Design review of a minibinder against a Microvirgula PilZ domain-containing protein

The starting design was a helical minibinder of 85 residues that sat with its second, third and fourth helices against a PilZ domain-containing protein from Microvirgula. All structures and binding outcomes described here were predicted by computation, and none was measured.

Target sequence: MPFDRRRDRRLGRRLPVSLPARMETLDGDIDALCIDLGSDGLALRSDYVPRAGEHIVIAIQAPDVGGQPSAPLRVKAEVRRCNSVGGGLYEIGFRIVERHG

Starting binder sequence: HKSKVEVVEDILREIIEIEGKPSPEMMDYINLGFETAGEYRRNPSDLAKLGTAINILQLTLARFEKEHPAAAKALNERLRRALAQ

Predicted starting complex, target first:
């Protein structure tokens, strides 16, 4: 059956990436891997199980360019999905709500 | 005097000009950069879009650097100057 794109309001261009990330939650800071990035959303791989609709501050490390460090992207994001990917890991999809800091 | 989003768009355009015909993968980065910058222009109160566009440009520059290290460094210096305004 063809996939119904109307169910996924955040379907747009997403870059496959592999960037260190950190979730700042009420339970403390949690390391993660950013695995895709789009204009209004992102996905993380982590062992954290978020609550539906939870808002989390996410810091994404940008790569250095020309030997110069890049400032991280810090956003407040809303959890939109969480899927097990095996091995105690989850893929967590977020909608970016606002810039943090 | 150029705004931060104008600098992002200018740098993306220069990357295209230097490469001449960027690979499909490079164009995915560039196109998302333009798309995100355009979304910011349509809603300038959405500072997350500006931040996201800058981050995408930094990813694009890091990829561009692999083939064009001196140009990437010069373009990144221009970005850093704009961000310091």
């Amino acid at each position: 059956m063809p996939f119904d794109r109307r169910r996924d309001r955040r379907l747009g261009r997403r870059l496959p990436v592999s960037l260190p990330a950190r979730m700042e939650t009420l339970d403390g800071d949690i390391d993660a891997l950013c695995i895709d990035l789009g204009s209004d959303g992102l996905a993380l791989r982590s062992d954290y199980v978020p609550r539906a609709g939870e808002h989390i501050v996410i810091a994404i490390q940008a790569p250095d360019v020309g030997g110069q460090p890049s400032a991280p992207l810090r956003v407040k994001a809303e959890v939109r999905r969480c899927n097990s990917v095996g091995g105690g890991l989850y893929e967590i999809g977020f909608r970016i709500v606002e810039r943090h800091g | 005097h150029k705004s931060k989003v104008e600098v992002v768009e200018d740098i993306l355009r220069e990357i295209i000009e230097i490469e001449g015909k960027p690979s499909p993968e490079m164009m995915d980065y560039i196109n998302l950069g333009f798309e995100t910058a355009g979304e910011y222009r349509r809603n300038p109160s959405d500072l997350a879009k500006l931040g996201t566009a800058i981050n995408i440009l930094q990813l694009t520059l890091a990829r561009f650097e692999k083939e064009h290290p001196a140009a990437a460094k010069a373009l990144n210096e221009r970005l850093r100057r704009a961000l310091a305004q």

On binder helix 2, D28, Y29 and L32 lay against the target loop carrying R13 and L15, while T36 and E39 met target S39. Helix 3 ran from target E98 and R99, past the strand residues L73 and L19, to P63 and V65. Helix 4 met that last target loop at V65, G66 and Q68. Each candidate was made from the best design so far, called the parent, and compared with it.

1. The mutation L to D at position 59, in helix 3, was predicted to be severely damaging. The leucine had rested against target L19 and P63, and with aspartate the binder could not be placed reliably. Burying a charge against these nonpolar side chains was the likely cost. The starting design remained the parent.

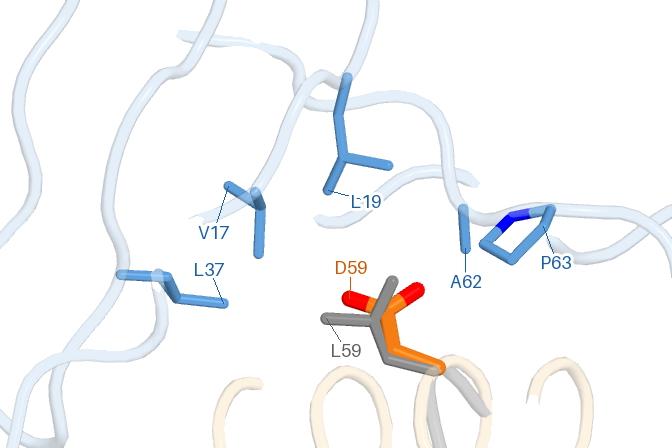
L to D at position 59, overlaid on the parent's pose, with the old side chain gray, the new one orange and target V17, L19, L37, A62 and P63 blue. Dashes in these pictures mark polar contacts in a single prediction; some don't hold up in repeat predictions, and the text doesn't count them.

2. Changing E to M at position 65, in helix 3, was predicted to be tolerated, with no gain. Methionine kept the contact with target V65 but gave up the hydrogen bond to the G66 backbone. Elsewhere, binder I56 reached target L15, and binder Q58 moved from target A62 to P63 and S70. The lost bond seemed dispensable or offset, and the parent was kept.

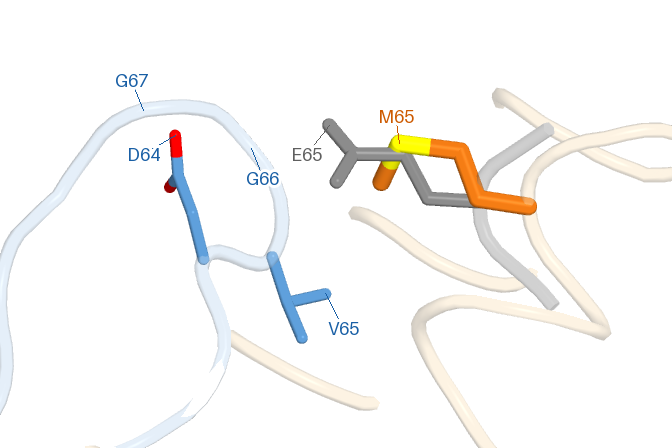
E to M at position 65, beside target D64, V65, G66 and G67.

3. The mutation E to R at position 39, in helix 2, was predicted to be advantageous. Glutamate had hydrogen-bonded to target S39, whereas arginine lay against it and formed a salt bridge with target D40. Binder K49 also gained a salt bridge to D40, and binder T36 a hydrogen bond to S39. A positive charge probably suited this acidic spot better, and the candidate became the parent.

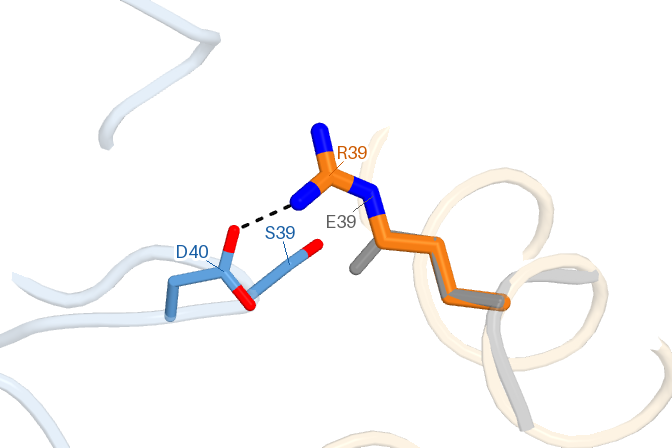
E to R at position 39, with target S39 and D40.

4. A candidate with R to F at position 80, in helix 4, was predicted to be strongly damaging and was dropped. Arginine had lain along target Q68 and hydrogen-bonded to the P69 backbone, while phenylalanine only grazed Q68. The hydrogen bond to target S39 also passed from binder T36 to R39. This loop edge appeared to prefer a long polar donor to a rigid ring.

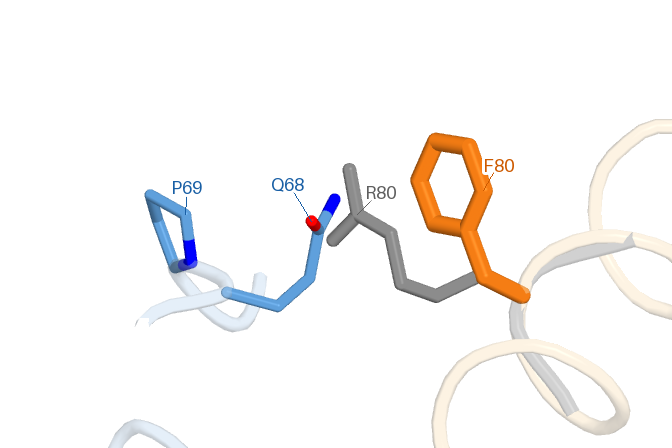
R to F at position 80, near target Q68 and P69.

5. Mutating E to R at position 65 was predicted to be highly damaging, so the parent stood. Arginine lost the packing on target V65 and the bond to G66, and merely brushed D64 and G66. Binder K49 gained packing on target D40, but binder L47 left target R99 and binder R80 lost its bond to P69. Since methionine had also lacked the G66 bond, the lost V65 contact or the positive charge was the likelier cause.

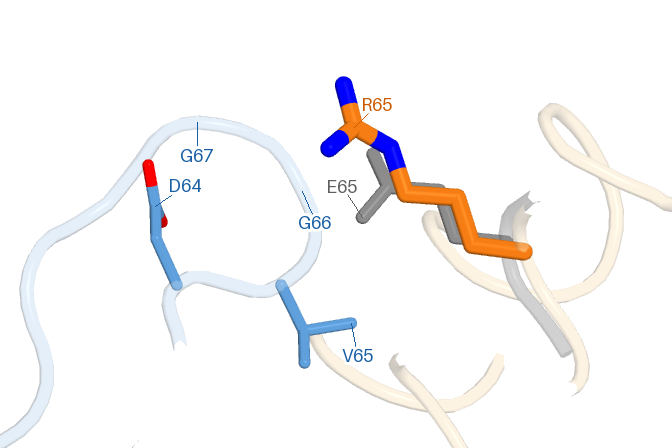
E to R at position 65, alongside the target loop from D64 to G67.

6. In helix 4, N to R at position 76 was predicted to be severely damaging. Asparagine had touched target V65 and hydrogen-bonded to its backbone, but the arginine candidate had no dependable bound arrangement and was set aside. A long, charged side chain may have been hard to accommodate so close to the loop.

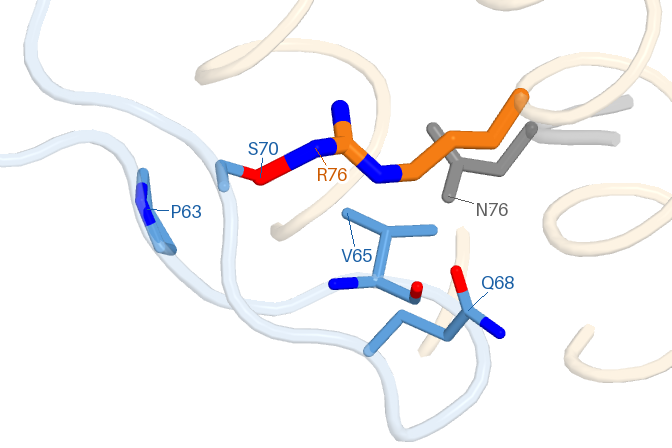
N to R at position 76, with target P63, V65, Q68 and S70.

7. The mutation A to D at position 72, also in helix 4, was predicted to be very damaging and was not kept. Alanine had made only glancing contact with target V65, and aspartate left the binder's placement uncertain. So slight a contact did not explain the loss, although a carboxylate beside valine could have been unfavorable.

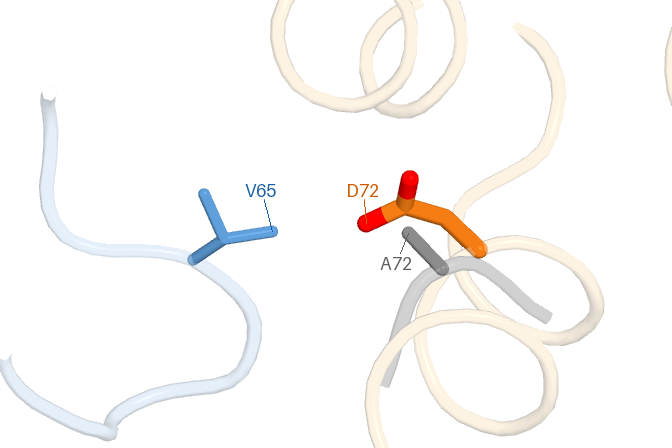
A to D at position 72, next to target V65.

8. In helix 2, L to Y at position 32 was predicted to be heavily damaging. Leucine had nestled among target R13, L15 and G38, and no trustworthy complex emerged with tyrosine. The larger ring and its hydroxyl probably did not fit that space. The parent was unchanged.

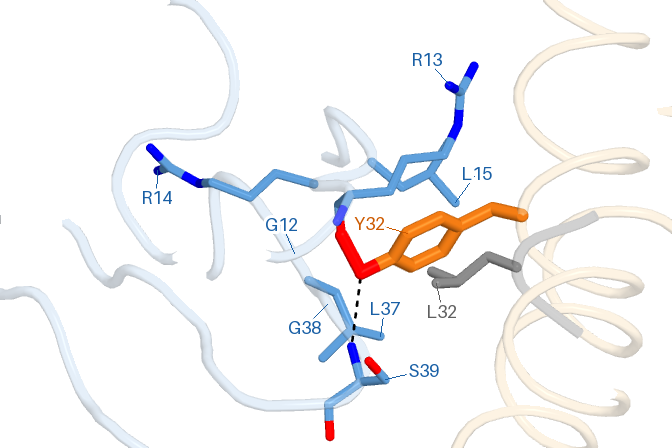
L to Y at position 32, among target R13, L15, L37, G38 and S39.

9. The mutation L to Q at position 32 was predicted to be strongly damaging as well. Glutamine still touched target R13 and L15 and added a hydrogen bond to the R13 backbone, but no longer reached G38. The new bond apparently did not repay the cost of placing a polar amide against L15, and leucine stayed.

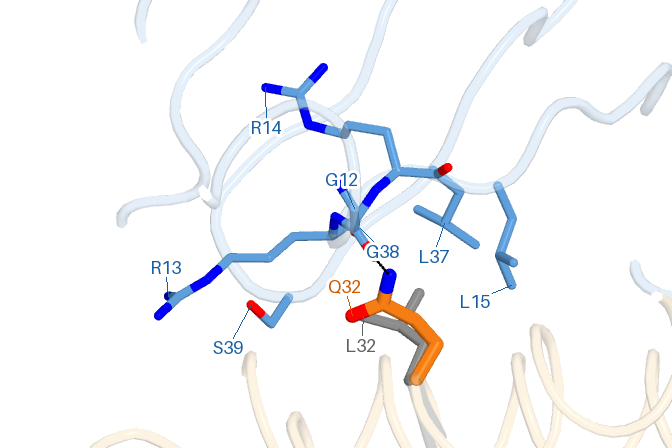
L to Q at position 32, with target R13, L15, G38 and their neighbors.

10. Changing L to I at position 61, in helix 3, was predicted to be severely damaging, and the parent was retained. Both isomers contacted target V65, but binder K73 lost target G66, binder N76 lost its bond to the V65 backbone, and binder L47 lost target R99. Isoleucine branches nearer the backbone, which may have shifted the helices enough to loosen these other contacts.

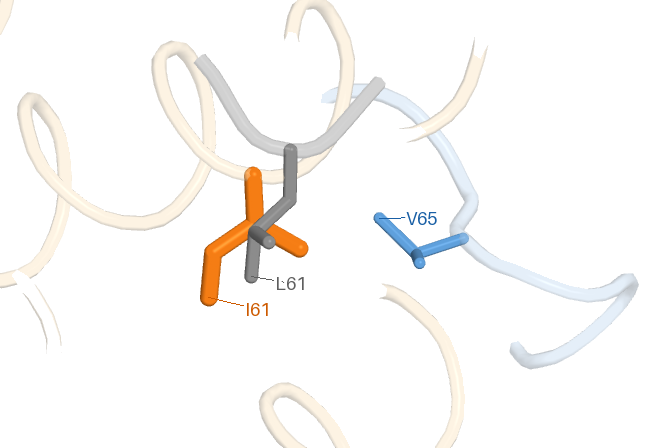
L to I at position 61, beside target V65.

11. The mutation G to D at position 51, in helix 3, was predicted to be advantageous. Glycine had scarcely reached target L73, whereas aspartate formed a salt bridge with target R99, which lost its contact with binder A48. The charge pair was the probable benefit, and replacing a flexible glycine may also have steadied the helix. This candidate, carrying R39 and D51, became the parent.

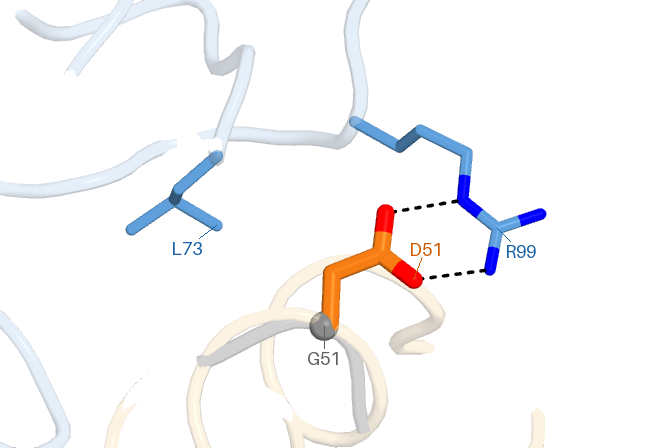
G to D at position 51, with target L73 and R99.

12. Two mutations in helix 3, N to F at position 55 and R to K at position 63, were together predicted to be advantageous. Asparagine had touched only target L73, while phenylalanine settled among L19, L37, I60, Q61, A62, P72 and L73. Binder position 63 had no lasting target contact before or after. Filling this largely hydrophobic pocket was a plausible explanation, but neither mutation was tested alone. Both passed into the new parent.

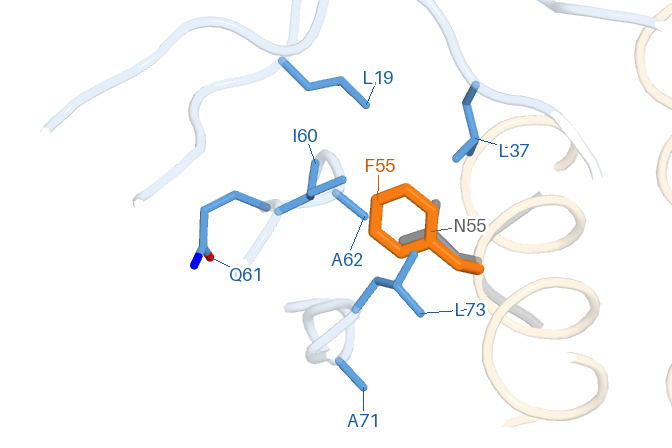
N to F at position 55, among target L19, L37, I60, Q61, A62, A71 and L73.

13. Mutating N to F at position 76 was predicted to be tolerated, without improving on the parent, which was kept. The ring gave up the hydrogen bond to the target V65 backbone but spread across V65, Q68, P69 and S70. Broader packing may have replaced the bond. It also suggested that size alone had not been arginine's problem here, though the parent had since changed.

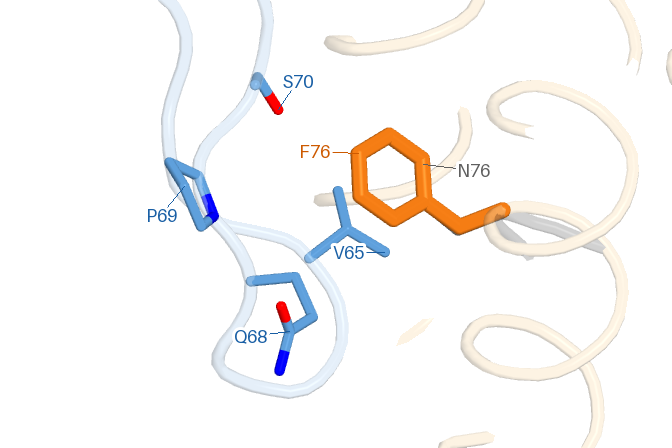
N to F at position 76, near target V65, Q68, P69 and S70.

14. In helix 2, D to Q at position 28 was predicted to be neutral and was not carried forward. The salt bridge with target R13 disappeared, and glutamine only skimmed target L15. That bridge seemed to contribute little, as is common for charge pairs that compete with water.

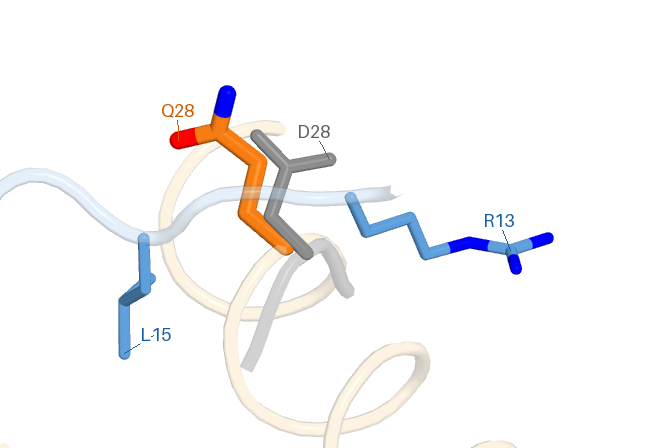
D to Q at position 28, with target R13 and L15.

15. The mutation L to A at position 32 was predicted to be tolerated, leaving the parent in place. Alanine kept contact with target R13 and L15 but lost G38. Binder E35 gained a salt bridge to R13, binder I56 reached L15, and binder R39 traded packing on target S39 for the hydrogen bond previously made by T36. Unlike tyrosine or glutamine, a small nonpolar residue may have let its neighbors compensate, although this later parent could also have been more forgiving.

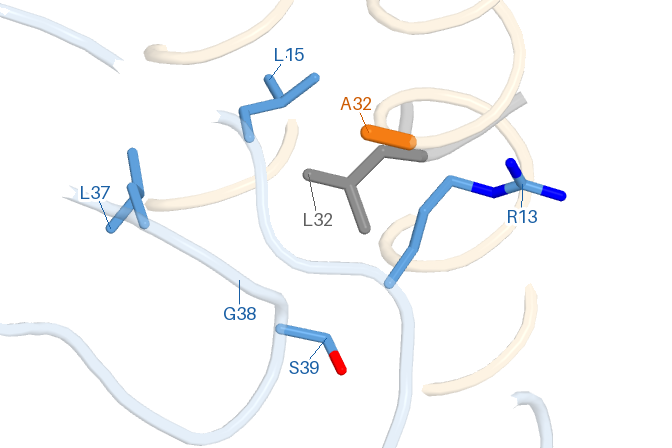
L to A at position 32, among target R13, L15, L37, G38 and S39.

16. Pairing K to R at position 49 with Q to Y at position 58, both in helix 3, was predicted to be neutral overall. Arginine exchanged lysine's packing on target S39 and salt bridge with D40 for backbone hydrogen bonds to S39 and I96 and packing on I96. Tyrosine kept target S70 and added A62, but lost glutamine's bond to the A71 backbone. Binder L32 and E35 gained contact with S39, while T36 lost its bond there and binder K73 left target G66. Gains and losses may have cancelled, and neither mutation was adopted.

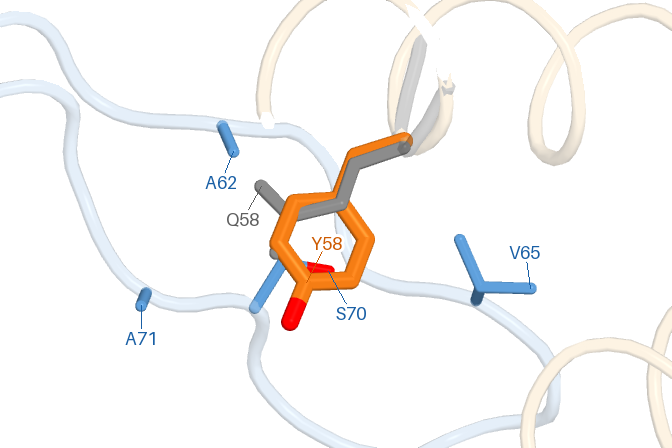
Q to Y at position 58, with target A62, V65, S70 and A71.

17. Changing L to A at position 50, in helix 3, was predicted to be tolerated, with no advantage over the parent. Leucine had only brushed target R99, and alanine made no persistent contact, consistent with a position at the margin of the interface. Leucine was retained.

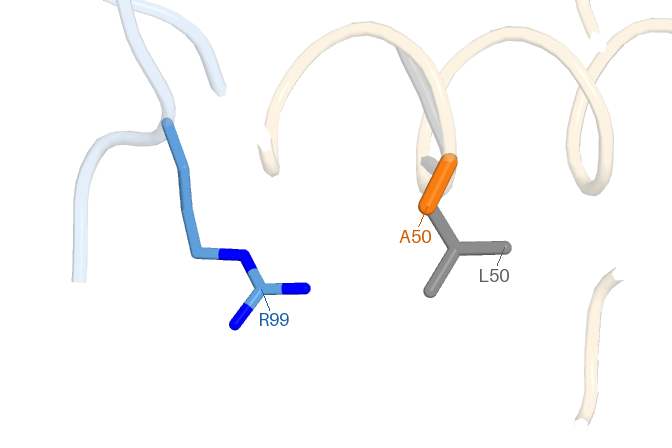
L to A at position 50, near target R99.

The best design overall was candidate 12, which was predicted to bind far better than the starting design. It carried E to R at position 39, G to D at position 51, N to F at position 55 and R to K at position 63, and its interface was modelled with confidence.

Final binder sequence: HKSKVEVVEDILREIIEIEGKPSPEMMDYINLGFETAGRYRRNPSDLAKLDTAIFILQLTLAKFEKEHPAAAKALNERLRRALAQ

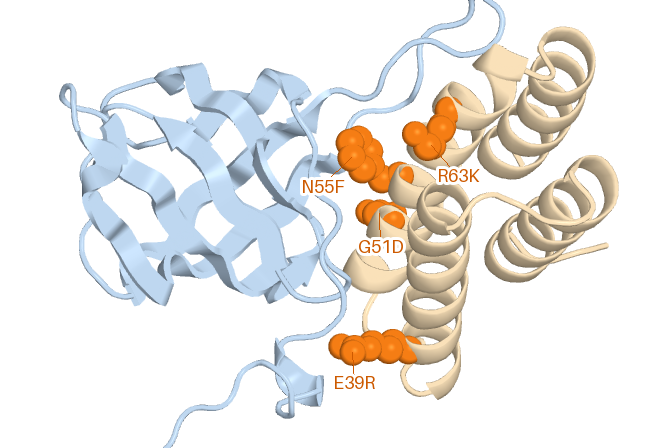
The whole final complex, with the target pale blue, the binder pale orange and the side chains that differ from the start as orange spheres.

The predictions favored a hydrophobic center flanked by complementary charges. At the center, binder F55, introduced together with K63, filled the pocket lined by target L19, L37, I60 and L73, and binder L59 covered target L19 and P63. On the flanks, they favored arginine at binder position 39 for target D40, and aspartate at position 51 for target R99.

Along the target loop from V65 to P69, the predictions favored leucine at binder position 61, alanine at 72 and arginine at 80. Position 65 accepted glutamate or methionine, and 76 asparagine or phenylalanine, all of which kept contact with V65. Near target L15, binder position 32 suited a nonpolar residue no larger than leucine, while positions 28 and 50 each tolerated the change tried. The substitutions to avoid, as modelled, were aspartate at 59 or 72, arginine at 65 or 76, tyrosine or glutamine at 32, isoleucine at 61 and phenylalanine at 80.